Scientist: The surface this nanobody covers is a patch of strands and loops, with exposed hydrophobic side chains and a few charged ones. It belongs to the FAD-binding FR-type domain of the electron transfer subunit of a probable dihydroorotate dehydrogenase B (NAD(+)) from Methanosarcina acetivorans.

The target sequence is: MLPLNVTITQITEESPLVRTFFFDHRFEDMDPGQFVMVWVRGVDEVPMGLSRNNSITVQKVGEATSKLFELKEGDSFGLRGPFGKGFTL

The starting binder is: EVQVVESGGGLVQPGGSLRLSCAASGFNSAGIDSVTGWYRQAPGNQHERVAIIISEANIYYPDSVKGRFTISRDNAKNTGYLQMNSLKSEDTAVYYCATYLMVSALLFTSYWGQGTQVTVSS

This is the structural model for those sequences.
Amino acid sequence: MLPLNVTITQITEESPLVRTFFFDHRFEDMDPGQFVMVWVRGVDEVPMGLSRNNSITVQKVGEATSKLFELKEGDSFGLRGPFGKGFTL
Amino acid sequence: EVQVVESGGGLVQPGGSLRLSCAASGFNSAGIDSVTGWYRQAPGNQHERVAIIISEANIYYPDSVKGRFTISRDNAKNTGYLQMNSLKSEDTAVYYCATYLMVSALLFTSYWGQGTQVTVSS
């Protein structure tokens, strides 16, 4: 399955190692706590939580997330989803 | 603490099979989404992902192993598996399991094992 290409519209720094990336696509039928697979060129896709139907929240912990932190507003990345059960207990 | 342990590596002849296991522990698995991936690295090469399971219906392989490798996951045991068939000398590498867990507030953290050696040699 090919990733959907999206463009970053806004970046919010939540902490030195956590950012929220807003993009130009909205998932219309998502549940809270679902995730997407994020693909940044040159690295393998990794899962990221959907914080809204048009944003992901990312902790900088490895190669893929470090590459994502190098992106700026107007840059693009791939994503697939949503996946997961959402928040359940 | 979360731990990931690979097992099942070894020496095998070309055309043979191995089954790798990836046991994850140290977390409450109820209601937690997880993603399991298998990676390999031969000396002098970059890491290559050879399988990923996102959910029961979402499994992906690169062309280099498609049709020969099968990833699966037993959620009750928090254990992932990689069945490797029709092994070739170019499959020789250290194989790593990565477990990605949503451990807090929509944040995924990756946990990696120490690796298990697979050697395909006649």

Colleague: Every structure and binding effect here comes from computation, not measurement. Mutations are always in the binder, and numbering runs sequentially along each chain rather than by an antibody scheme.

Scientist: Binder V35 in CDR1 rests on target F35 and P47. Binder L106 in CDR3 contacts target G33, S51 and F87, and shares a backbone hydrogen bond with G49. Is V35→Y + L106→H something I'd regret ordering, binding-wise?

Colleague: Probably; predicted binding gets worse, so the start remains the incumbent, our best design so far. The mutant has no reliable placement on the target. Larger, more polar rings may suit these aliphatic positions poorly, but neither mutation can be blamed alone.

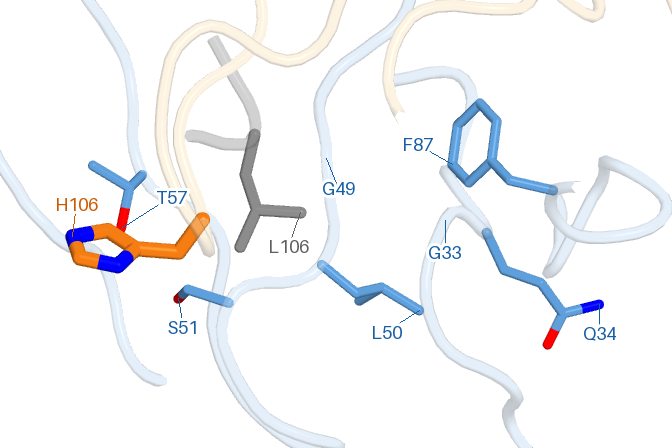
L106→H near target G33, G49, S51 and F87, with the old side chain gray, the new one orange and target residues blue. Throughout, dashed lines are the polar contacts of just the one model drawn; a bond that most other predictions lack is treated as absent in the text.

Scientist: Binder D33 contacts target F35 and G84 and hydrogen-bonds to the K85 backbone, while binder M102 only grazes target G33, Q34, F35 and G49. Could you help me understand how D33→T + M102→Q affects recognition?

Colleague: Predicted recognition improves, and this becomes the incumbent. T33 keeps only target F35, while Q102 hydrogen-bonds to the target's G33 backbone and lies against F87. The amide may supply a polar anchor that methionine cannot, though the mutations aren't separated. Framework contacts shift too: binder Y39 and H47 take over target D44 from binder R49. Binder Y60 loses its hydrogen bond to target R80.

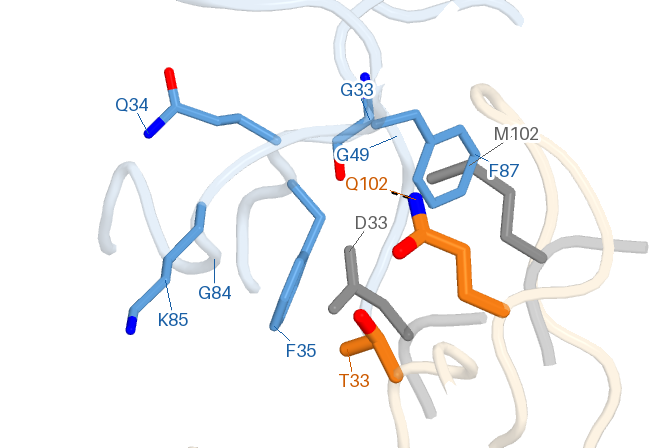
D33→T + M102→Q with target G33, F35, G84, K85 and F87.

Scientist: Binder S104 just brushes target F87. Does S104→G improve complementarity at the interface?

Colleague: No, modelled binding worsens, so serine stays. G104 makes no lasting target contact. So little contact is lost that I suspect flexibility: glycine may make CDR3 costlier to hold in its bound shape.

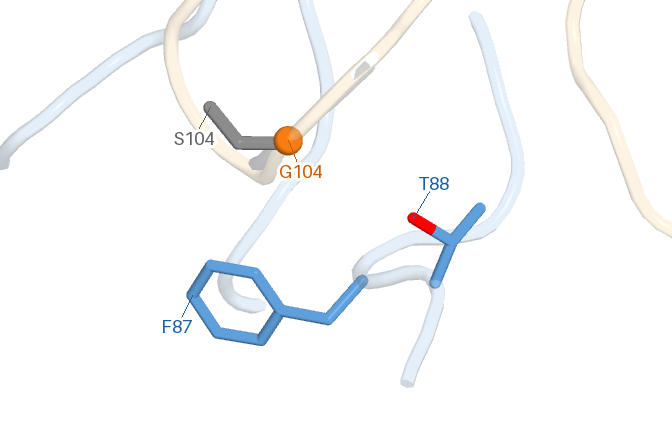
S104→G beside target F87 and T88.

Scientist: Binder S55 in CDR2 has no consistent contact with the target. Would I regret ordering S55→D?

Colleague: Not really; predicted binding is about unchanged, and the incumbent stands. D55 only skims target F83, and its carboxylate has no evident partner, which may be why it matters little here.

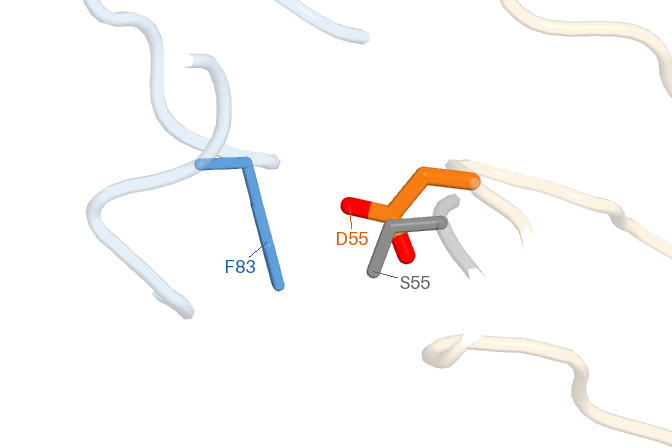
S55→D beside target F83.

Scientist: Binder F108 in CDR3 sits against target F35, P47 and M48. I wonder what F108→L does to recognition.

Colleague: Recognition suffers badly in the prediction, so phenylalanine stays. No dependable bound arrangement emerges. Leucine is hydrophobic too, so these strand residues seem to need something more specific, probably a broad, flat ring.

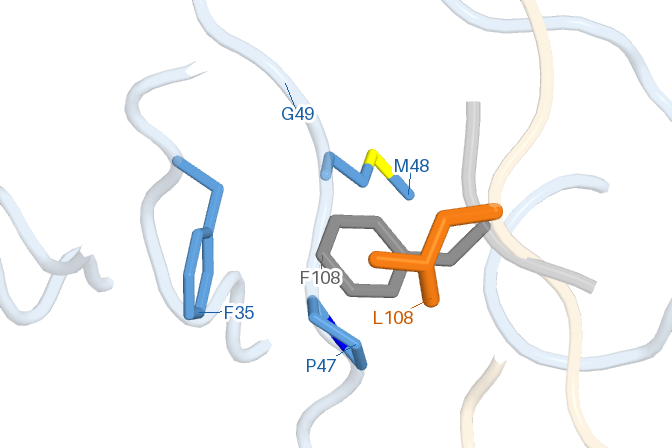
F108→L laid onto the incumbent's pose, with target F35, P47, M48 and G49.

Scientist: Also in CDR3, Y100 rests on target P47, A105 rests on target F87, and L107 scarcely reaches target T57 and Q59. Does Y100→W + A105→P + L107→F improve complementarity?

Colleague: Yes, predicted binding improves greatly, and all three mutations enter the incumbent. W100 covers target V46 as well as P47, P105 keeps target F87, and F107 settles against target T57 and Q59. Binder H47 loses its hydrogen bond to target D44. Larger rings plausibly fill spare room over the strands, and proline may stiffen the loop, but the gain belongs to the set.

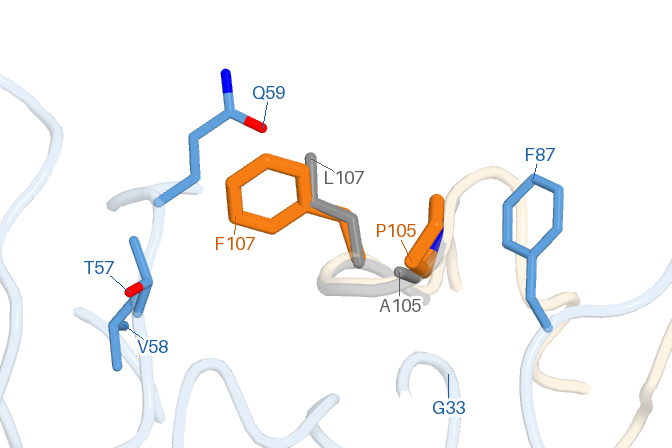
A105→P + L107→F with target G33, T57, V58, Q59 and F87.

Scientist: Binder T33 touches target F35, and binder N58 touches target F83. Is T33→D + N58→Y an order I'd regret?

Colleague: Not really; computed binding is about the same, and neither is carried forward. D33 keeps target F35 and regains G84 and the K85 backbone hydrogen bond, while Y58 stays on target F83. Binder V35 adds target M37, and binder H47 regains target D44. Extra contacts evidently need not mean stronger predicted binding.

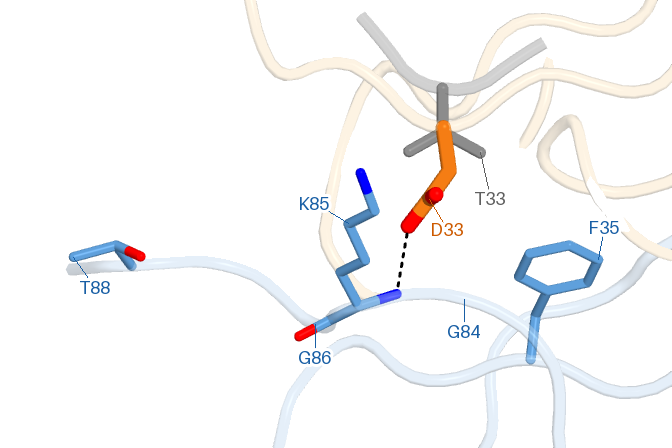
T33→D with target F35, G84 and K85.

Scientist: Binder N28 makes no regular target contact, whereas I54 in CDR2 nestles against target F35, M37 and F83. How does N28→D + I54→V affect recognition?

Colleague: Recognition looks essentially the same in the model, so the incumbent stays. D28 remains off the interface, and V54 meets the same target residues. Valine probably preserves enough of isoleucine's branched, hydrophobic shape.

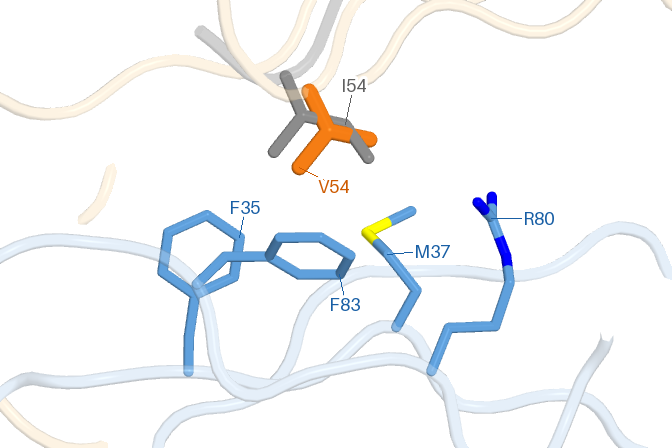
I54→V with target F35, M37, R80 and F83.

Scientist: Binder G31 has no stable target contact, N58 lies on target F83, and F108 covers target F35, P47 and M48. Does G31→S + N58→M + F108→W give a better fit?

Colleague: No, predicted binding worsens, and the mutant is set aside. S31 stays uninvolved, while M58 and W108 keep their predecessors' partners. Binder H47 gains a hydrogen bond to target D44, but binder Y60 no longer leans on target R80. Tryptophan may be too bulky here, although the other mutations could contribute.

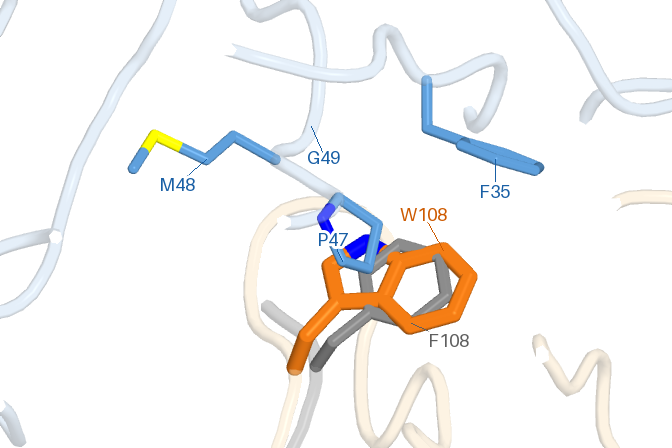
F108→W with target F35, P47, M48 and G49.

Scientist: Binder I52 makes glancing contact with target M37. Would I be sorry to order I52→V?

Colleague: Not really; expected binding hardly moves, and the incumbent keeps isoleucine. V52 no longer consistently reaches the target, suggesting that the faint contact contributes little.

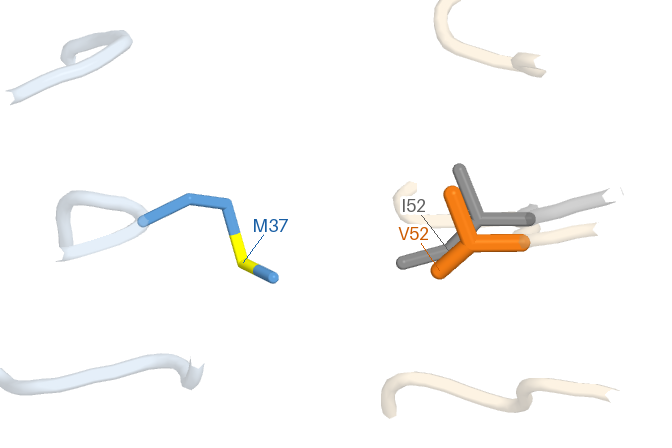
I52→V beside target M37.

Scientist: Returning to binder I54, against target F35, M37 and F83, can you explain the effect of I54→W on recognition?

Colleague: Predicted recognition suffers severely, so I54 stays. The mutant cannot be placed with confidence. Since valine is tolerated, the likely problem is size: an indole may not fit among those target side chains.

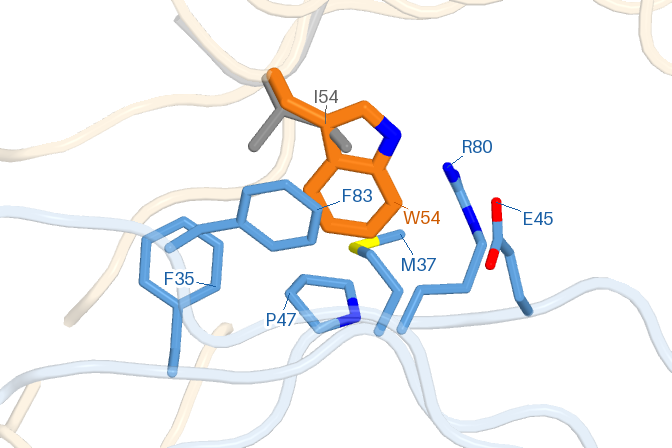
I54→W laid onto the incumbent's pose, with target F35, M37, P47, R80 and F83.

Scientist: Binder I32 has no persistent target contact, and P105 lies against target F87. Does I32→R + P105→S improve complementarity?

Colleague: No, modelled binding is about unchanged, and the incumbent holds. R32 finds no target partner, S105 still meets target F87, and binder H47 hydrogen-bonds to target D44. Proline's rigidity therefore seems dispensable, at least in this pairing.

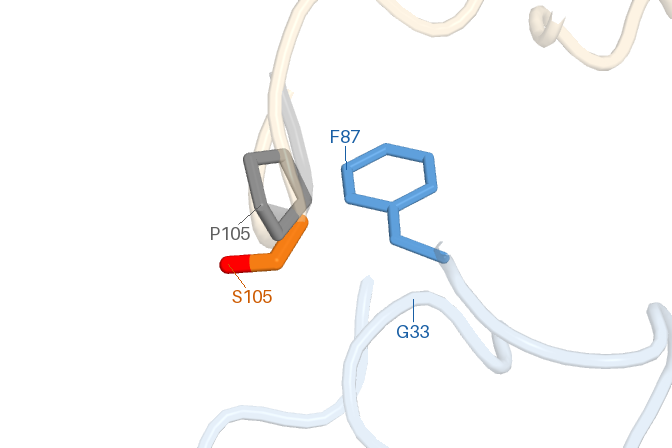
P105→S with target G33 and F87.

Scientist: Binder F107 lies across target T57 and Q59. Is F107→V something I'd regret ordering?

Colleague: Probably; binding is predicted to weaken, so F107 stays. V107 loses those contacts, and neighbouring binder L106 comes off target T57, although binder H47 again bonds to target D44. Valine is probably too short for this strand, where even polar side chains offer a ring some surface to rest on.

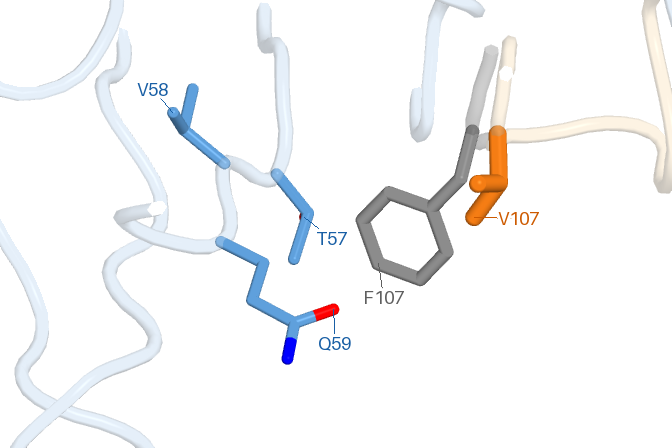
F107→V with target T57, V58 and Q59.

Scientist: Binder Q102 hydrogen-bonds to the target's G33 backbone, and binder F108 sits on target F35, P47 and M48. I wonder how Q102→H + F108→M affects recognition.

Colleague: Computed recognition suffers greatly, and neither mutation is kept. Yet M108 retains the same partners, and H102 hydrogen-bonds to the target's G33 and Q34 backbones while also touching F35 and F87. Other contacts form, but binder R49 loses its salt bridge to target E45, binder N58 leaves target F83, and binder L106 loses its backbone bond to target G49. The pair may seat the binder less favorably overall. Losing the ring at 108 is a plausible cause, though it isn't isolated.

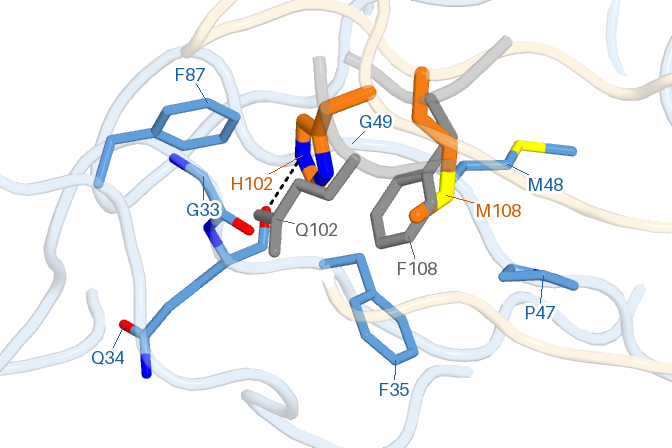
Q102→H + F108→M, with the incumbent laid onto the mutant's pose, near target G33, Q34, F35, P47, M48 and F87.

Scientist: Binder N58 meets target F83, W100 spans target V46 and P47, and F108 covers target F35, P47 and M48. Does N58→L + W100→F + F108→L improve the fit?

Colleague: No, predicted binding is far worse, and the incumbent remains. There is no trustworthy pose to read contacts from. F108→L is very damaging alone in the earlier prediction and could account for this, so we learn little about the other two.

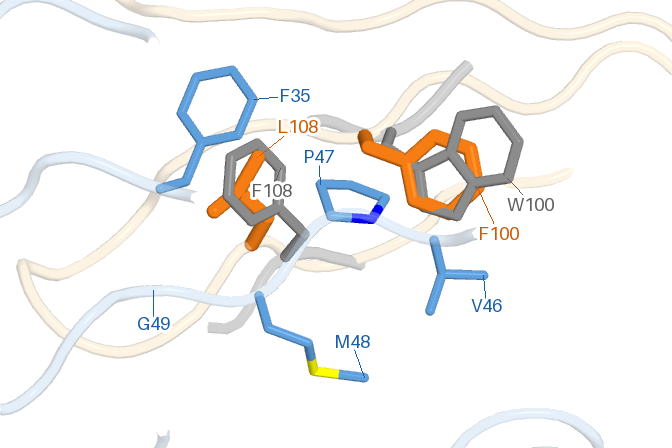
W100→F + F108→L with target F35, V46, P47 and M48.

Scientist: In this incumbent, binder S55 still has no settled target contact. Would I regret ordering S55→D on this background?

Colleague: No, it improves predicted binding and becomes the incumbent. D55 again only brushes target F83, so its contacts don't explain the gain. The same mutation is neutral before the changes at binder positions 100, 105 and 107, which could reflect context or variability in the predictions.

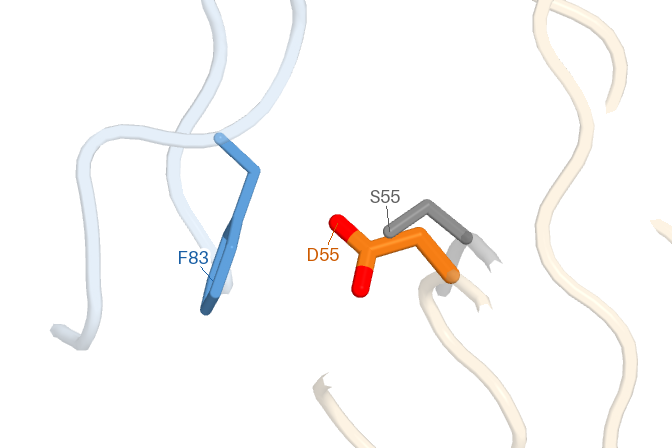
S55→D beside target F83.

Scientist: Which design comes out best overall?

Colleague: The one carrying D33→T + S55→D + Y100→W + M102→Q + A105→P + L107→F. It is predicted to bind far better than the start, and its interface is modelled with confidence.

Its sequence is: EVQVVESGGGLVQPGGSLRLSCAASGFNSAGITSVTGWYRQAPGNQHERVAIIIDEANIYYPDSVKGRFTISRDNAKNTGYLQMNSLKSEDTAVYYCATWLQVSPLFFTSYWGQGTQVTVSS

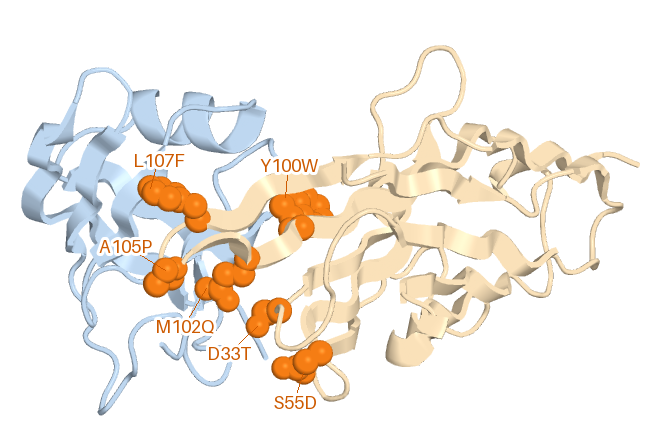
The whole final complex, with the target pale blue, the binder pale orange and side chains that differ from the start as orange spheres.

Scientist: So what does this target want from a binder?

Colleague: The predictions favor an aromatic CDR3 over the target's strands. The clearest preferences are phenylalanine at binder 108, on target F35, P47 and M48, and phenylalanine at binder 107, on target T57 and Q59. Binder 54 suits a compact, branched hydrophobe, isoleucine or valine, against target F35, M37 and F83. Binder W100 over target V46 and P47, and binder Q102 at the target's G33 backbone, are favored too, though only as parts of combinations.

Around that core, the best model keeps binder L106's backbone bond to target G49, binder R49's salt bridge to target E45, and binder Y60 on target R80. Aspartate at binder 55 is favored only in the later background, while binder 28, 32, 52 and 105 tolerate the substitutions tried. The predictions argue against replacing the phenyl ring at binder 108, crowding 54 with tryptophan, shrinking 107 to valine, putting glycine at 104, or combining tyrosine at 35 with histidine at 106.